# Substitutions in an antibody Fv directed at Rpo6

The target is DNA-directed RNA polymerase subunit Rpo6 from Thermoproteaceae.

Target sequence: MTTSELIERINKLIDVVDKAINKREFYPPRLTKYETARIIGARALQLAMGAQPLVDIQEVGSVDPVLIAMEELRRGLLDFIIVREMPDGKTMRIRLKELLELERTL

Starting heavy (HC) and light (LC) chains, each numbered sequentially: VH: EVQLVQSGAEVKKPGASVKVSCKASGYTFTSYGIHWVRQAPGQGLEWIGGISPYFGRSIYRRKFQGRVTMTADTSTSTVYMELSSLRSEDTAVYYCARFLNYAFDYWGQGTLVTVSS VL: DVQVTQSPSSLSASVGDRVTITCRSSQSLLNNFGRIVLSWYLHKPGKAPQLLIYEGSTRASGVPDRFSGSGSGTDFTLTISSLQPEDFATYYCMQRVTTQKTFGQGTKVEIK

Here is the predicted structure of the unmutated complex.
Amino acid sequence: MTTSELIERINKLIDVVDKAINKREFYPPRLTKYETARIIGARALQLAMGAQPLVDIQEVGSVDPVLIAMEELRRGLLDFIIVREMPDGKTMRIRLKELLELERTL
Amino acid sequence: EVQLVQSGAEVKKPGASVKVSCKASGYTFTSYGIHWVRQAPGQGLEWIGGISPYFGRSIYRRKFQGRVTMTADTSTSTVYMELSSLRSEDTAVYYCARFLNYAFDYWGQGTLVTVSS
Amino acid sequence: DVQVTQSPSSLSASVGDRVTITCRSSQSLLNNFGRIVLSWYLHKPGKAPQLLIYEGSTRASGVPDRFSGSGSGTDFTLTISSLQPEDFATYYCMQRVTTQKTFGQGTKVEIK
């Protein structure tokens, strides 16, 4: 085994340990891209099925349910529960509005 | 009018700790984050960390993790930054700044912290 | 993780000149909501930094219209259309793609 090969193996082990130690990555104070897409999709479906917009459509400038849902999310008007699986296998529940407040201030 | 007023200059020896305060006024304290940014002599701006006073949640730049603590006292609308195990490289002007929507819109006057033997 | 690099590191200019400063990011500065998370600051010695531009192109309250921001993705520009005596300062960009914020190294604008 060359010195370069040994260093690479050590760096991989360090990365695994670092990810395990950095526990705040499992509870980030912000929406993930996956969570964002699912919220927008779920809300856009509600709007397409006749739910009332929580924003003035004229201010949005579109009747597209996806664009309306994005604006509703951006304004913090949606009241969804985000469910995340924690490293210990348990689930954590957080209100979307609280998570967005953390993102806006952090 | 929005104001962030910081505590006065500090002179410390290596290995000591410093605690800088930032008193906010003119807005709803819990609606904005307060972050800390420093500038060492001849250097650029460096973000240290921040706190959301509503939740009491803090985040720190990774290189400061373990030696910086940020707290908020909502009754006095004041945020504190404590930096421990001081080194000469920590000599800098420390600013608190209000954070909302991806930007620092209002800044404190700065606090010079000098670390020397 | 996300690095932003400014160009140039310094420049000399005269009052009335058009000045352009660039900020390049190691990854896209578009967040999950389609917002650009890049801001520009002005900093003079002995004074607190001042916000000029946020969300890539929006001027902060009270900032003169000679300051403009533009750009997309990873490449961003601050333009001063007609440099004034009070504009000689160091300019910084800052990104917030994640909660780990980073500033550019700064661009010093000096009198020619």

All structures and binding effects are computed rather than measured, and may be mistaken.

## LC R35I + R96D

With LC R35I + R96D, predicted binding improves greatly. LC R96 donates a hydrogen bond to the backbone of target E103, whereas aspartate forms a salt bridge and a backbone hydrogen bond with target R30. LC I35 makes no steady contact here but removes a positive charge beside target R74. Both substitutions probably suit this basic surface, and the variant becomes the baseline.

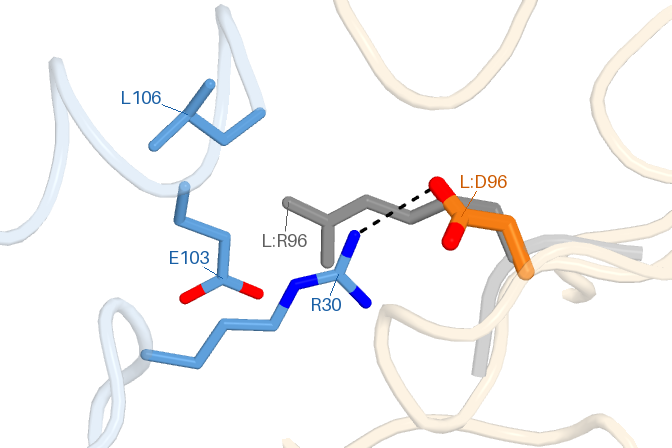
LC R96D, with the old side chain in gray, the new in orange, and target R30, E103 and L106 in blue. The close-ups each come from a single predicted structure, whose polar contacts are dashed; a bond that most other predictions lack is treated as absent in the text.

## HC S52R + L100F + LC N32L

This variant is predicted to bind far less tightly than the baseline and is set aside. HC R52 loses the serine's hydrogen bond to target T105, LC L32 loses the asparagine's bond to the target L31 backbone, and HC F100 meets target T105 instead of R104. The binder also shifts, perhaps to accommodate the larger side chains.

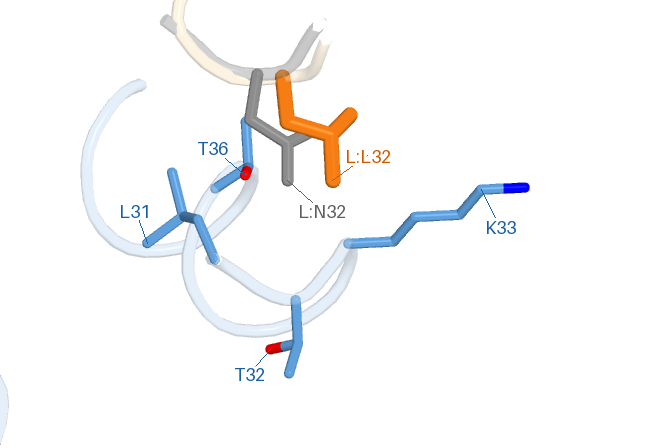
LC N32L near target L31, T32, K33 and T36, with the old binder superposed on the new pose.

## HC F55L + LC N32D

Introducing HC F55L + LC N32D gives essentially no shift in predicted binding, and the baseline stands. Leucine retains the contacts with target E98, E101 and L102, suggesting that a ring is unnecessary. LC D32 gives up the hydrogen bond to target L31 for a salt bridge with K33, possibly an even trade.

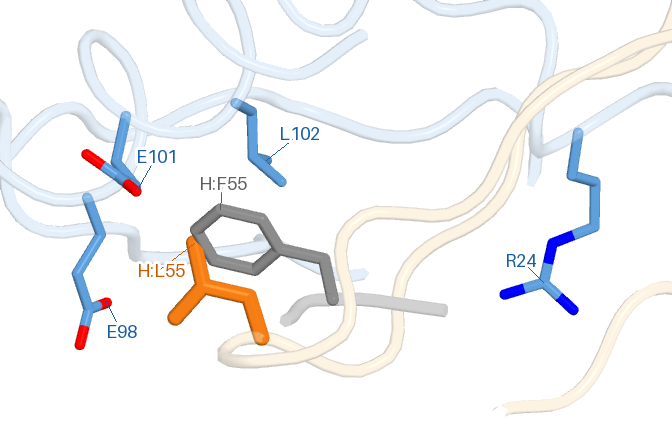
HC F55L beside target E98, E101 and L102.

## HC S52G + N101L + LC N32L + D96N

Applied to the baseline, these substitutions strongly disfavor predicted binding and are dropped. The replaced residues make polar contacts with target T105, R104, L31 and R30, respectively. The variant cannot be placed reliably on the target, so loss of the R30 salt bridge is only one possible cause.

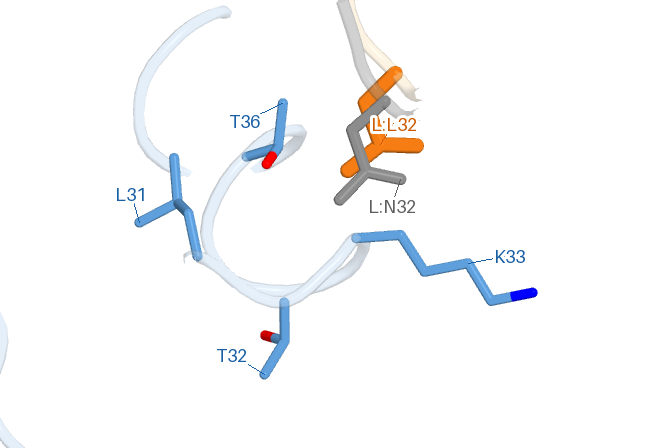
LC N32L superposed on the earlier pose, near target L31, K33 and T36.

## HC L100F + Y102H

If HC L100F + Y102H is applied, binding is expected to stay about level. Phenylalanine keeps the contact with target R104 and adds T105, while histidine only grazes target R30 and E103, losing the tyrosine's hydrogen bond to E103. Gain and loss may cancel, and the baseline is retained.

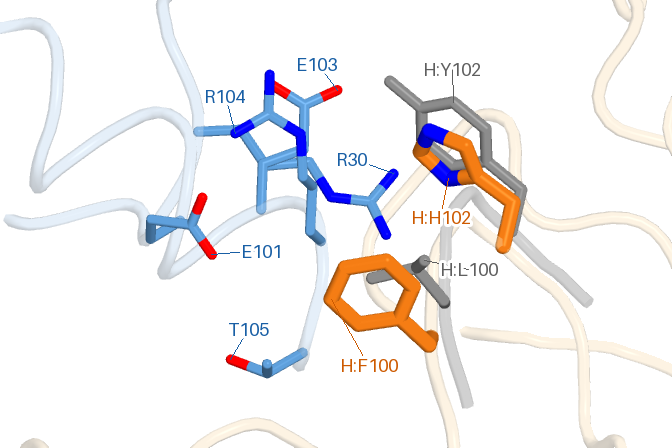
HC L100F + Y102H with target R30, E103, R104 and T105.

## HC R57Y + N101Q + LC F33P

Once these substitutions are introduced, the modelled interaction strengthens markedly. HC Y57 extends the arginine's contacts with target L102 and L106 to K23, F26 and P29. HC Q101 keeps the backbone pairing with target R104 and gains a further hydrogen bond to it. LC P33 retains target L100 but gives up L31, L73 and R74. The added heavy-chain contacts may explain the gain, although no substitution is tested alone. All three enter the baseline.

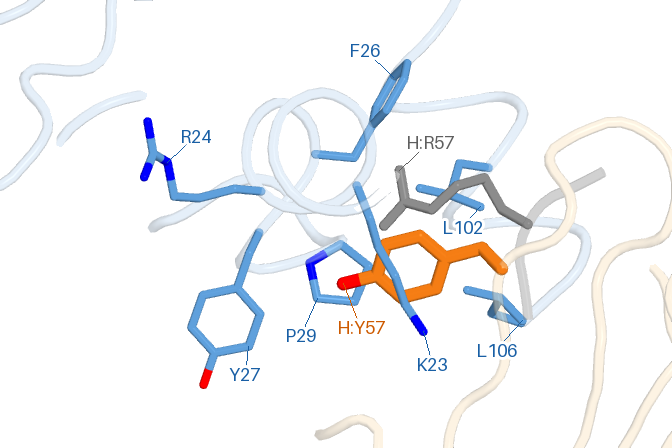
HC R57Y among target K23, F26, P29, L102 and L106.

## HC S31R + Y32Q

With HC S31R + Y32Q, predicted binding is essentially unaffected, and neither is kept. Both original residues merely brush target T105, as does the new glutamine. HC R31 forms a salt bridge with target E101, possibly offset by the loss of hydrogen bonds from HC H35 and HC S52 to target T105.

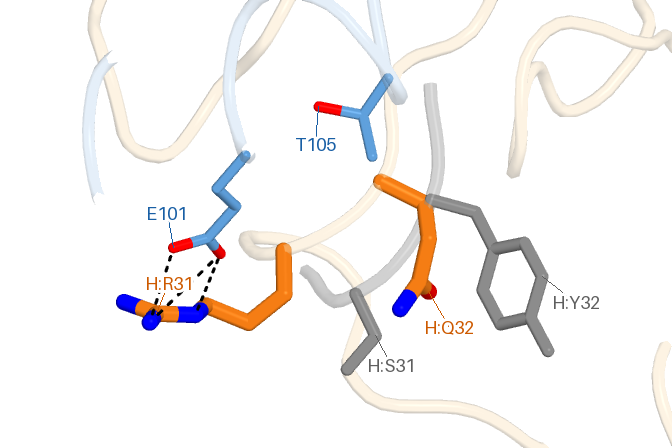
HC S31R + Y32Q near target E101 and T105.

## HC Y32R + G33P + Y57H + LC D96E

The complex with this variant is predicted to be far weaker than the baseline, which stands. No dependable binding geometry emerges, leaving the cause unresolved. The substitutions alter two residues bordering target T105, the tyrosine lying against target F26 and P29, and the aspartate paired with target R30.

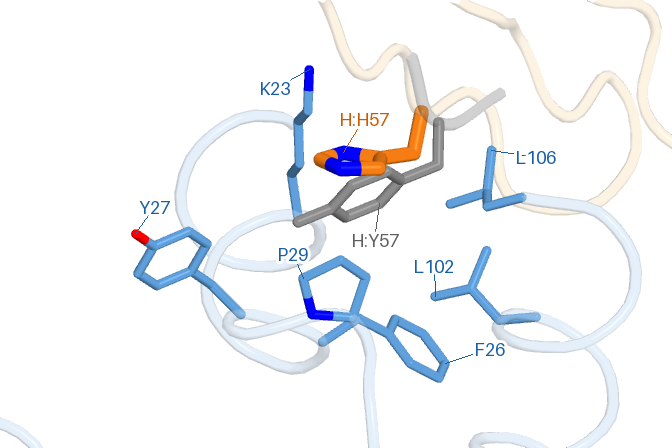
HC Y57H superposed on the earlier pose, with target F26, P29, L102 and L106.

## HC Y32A + Y54K + Y57R + S58I

Introducing this set yields an improvement in predicted binding and a new baseline. HC Y54 has no steady contact, whereas lysine forms a salt bridge with target E101. HC A32 and HC I58 remain peripheral, and the restored HC R57 contacts only target L102. The salt bridge, with a new backbone hydrogen bond from HC Y102 to target R104, plausibly outweighs the lost tyrosine packing.

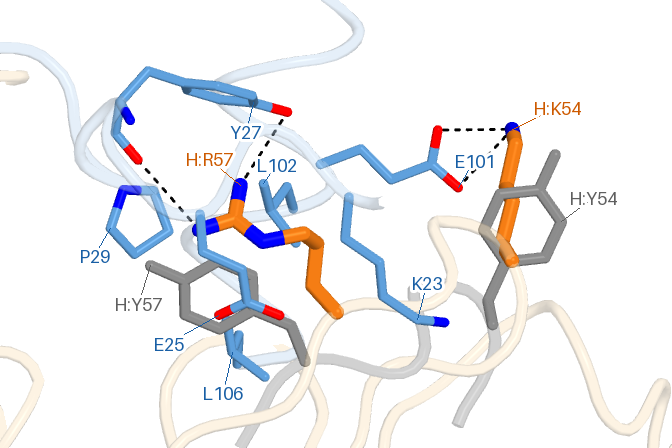
HC Y54K + Y57R with target K23, P29, E101, L102 and L106.

## HC G50R + LC G34F

Applied to the baseline, HC G50R + LC G34F strongly disfavors predicted binding and is discarded. The glycines lie at the edge of target L106 and R74, respectively. Large side chains may not fit, or the backbone may need glycine's flexibility, but the modelled complex is too uncertain to tell.

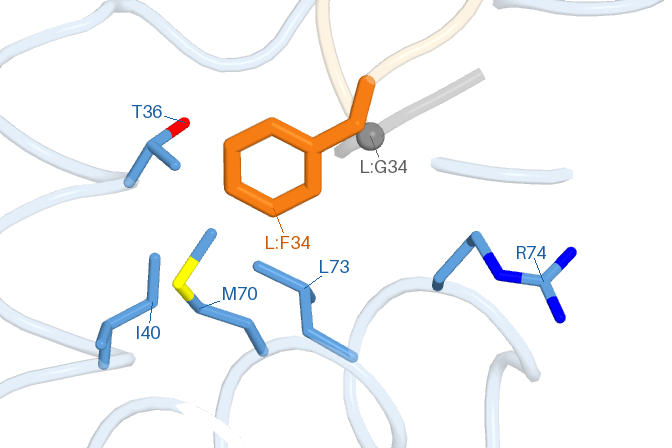
LC G34F near target T36, L73 and R74.

## HC Y102E + LC T98Q

If HC Y102E + LC T98Q is applied, binding is expected to fall, so the baseline stays. Glutamate preserves the backbone bond to target R104 but replaces the hydrogen bond to target E103 with a nearby like charge. Repulsion is a likely cause, since the earlier histidine is tolerated and LC position 98 only skims target R30 with either residue.

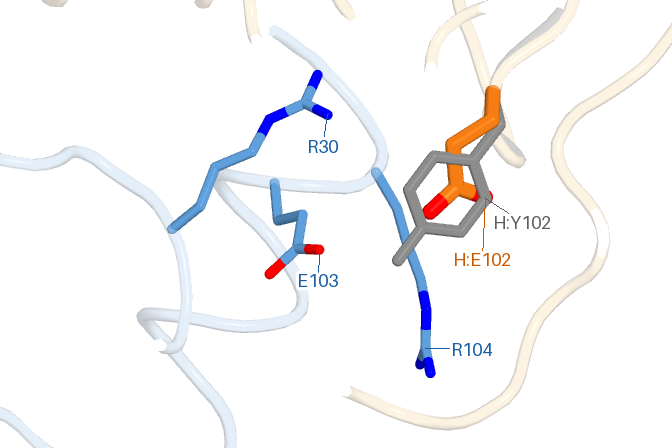
HC Y102E beside target R30, E103 and R104.

## HC R57V + LC P33I + T99L

Once these substitutions are introduced, the modelled interaction weakens, and none is retained. HC V57 adds contacts with target F26, Y27 and L106, LC I33 exchanges target E103 for L73, and LC L99 keeps target P29 and R30. Losses elsewhere may matter more, including the backbone bond from HC Y102 to target R104 and the contact of LC N32 with target T36.

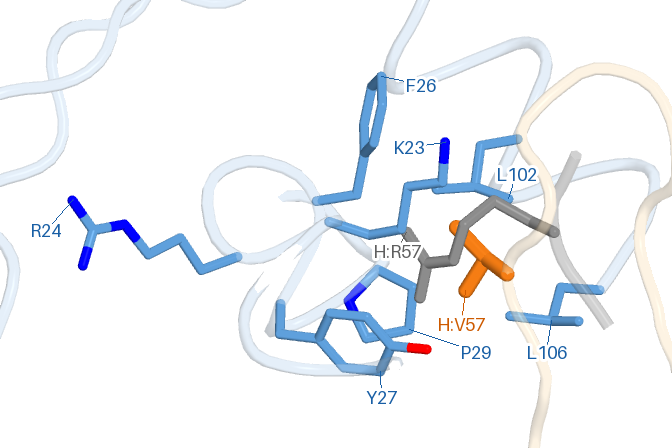
HC R57V among target F26, Y27, L102 and L106.

## HC S52N + F55Y + LC P33I

With HC S52N + F55Y + LC P33I, predicted binding suffers, and the baseline is kept. HC N52 still bonds to target T105 but leaves L106, while HC Y55 gains contact with target F26 and a hydrogen bond to E101. LC I33 again trades target E103 for L73 as LC N32 loses target T36. The recurrence suggests that proline shapes this loop better, though LC P33I is never tested alone.

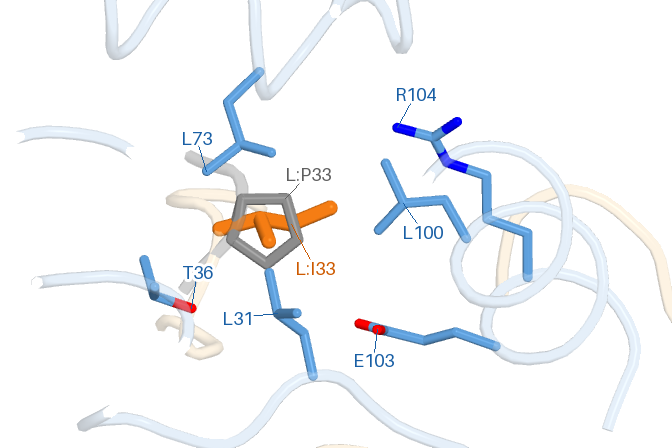
LC P33I near target L31, T36, L73, L100 and E103.

## HC S52A + F99M + Q101N

This variant is predicted to bind about as tightly as the baseline and is not adopted. Alanine loses the hydrogen bond to target T105 but stays against L106. Methionine keeps target T105 and L106 while releasing R104, whose backbone still pairs with the asparagine. Packing and backbone bonding thus appear more important here than the serine hydroxyl.

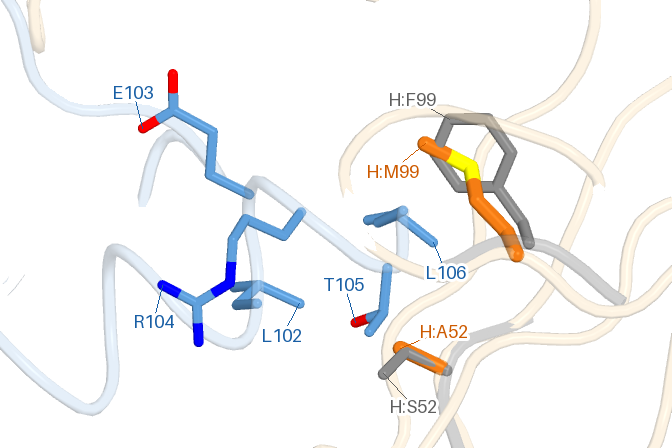
HC S52A + F99M with target R104, T105 and L106.

## HC G50W + F55Y + Q101E + LC D96Y

Introducing this set produces a steep decline in predicted binding, leaving the baseline in place. The new contacts cannot be assigned with confidence. Plausible causes include crowding where HC G50 borders target L106 and removal of the charge that pairs LC D96 with target R30.

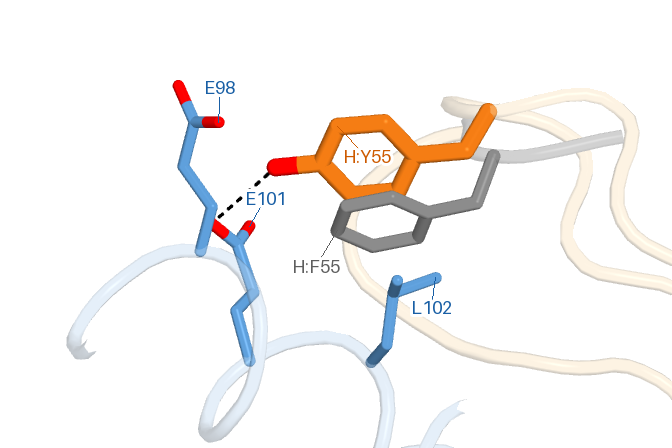
HC F55Y beside target E98, E101 and L102.

## HC Y32A + Y54K + S58I + N101Q + LC F33P + R35I + R96D

The best design carries these substitutions and is predicted to bind far better than the starting Fv, with a confidently modelled interface.

Final sequence: VH: EVQLVQSGAEVKKPGASVKVSCKASGYTFTSAGIHWVRQAPGQGLEWIGGISPKFGRIIYRRKFQGRVTMTADTSTSTVYMELSSLRSEDTAVYYCARFLQYAFDYWGQGTLVTVSS VL: DVQVTQSPSSLSASVGDRVTITCRSSQSLLNNPGIIVLSWYLHKPGKAPQLLIYEGSTRASGVPDRFSGSGSGTDFTLTISSLQPEDFATYYCMQDVTTQKTFGQGTKVEIK

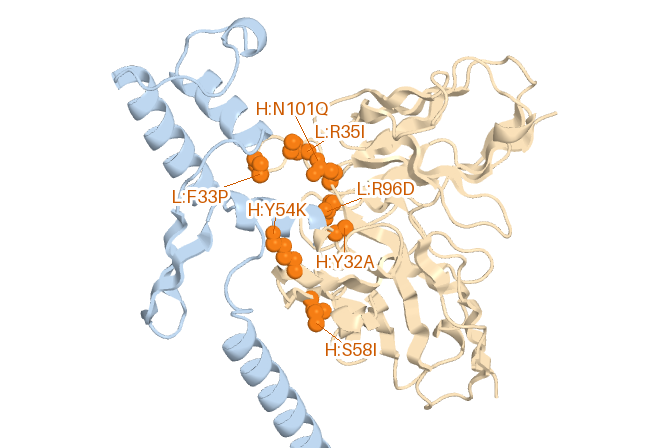
The final complex, with the target in pale blue, the binder in pale orange, and side chains that differ from the start as orange spheres.

The predictions favor a binder that holds the target's C-terminal residues. HC H35, S52, I59 and F99 surround target L106, while HC Q101 and Y102 pair with the backbone of target R104. Serine or alanine appears acceptable at HC 52, as do hydrophobic side chains at HC 55 and HC 99.

Around this core, the predictions favor complementary charge: aspartate at LC 96 for target R30, lysine at HC 54 for target E101, and an uncharged residue at LC 35 beside target R74. They also lean toward a polar residue at LC 32 and proline at LC 33.

Because every variant combines substitutions, these preferences remain inferences. On that basis, the changes to avoid are replacing LC D96, placing an acid at HC 102 beside target E103, putting leucine at LC 32, and adding bulk at HC G50, HC S52 or LC G34.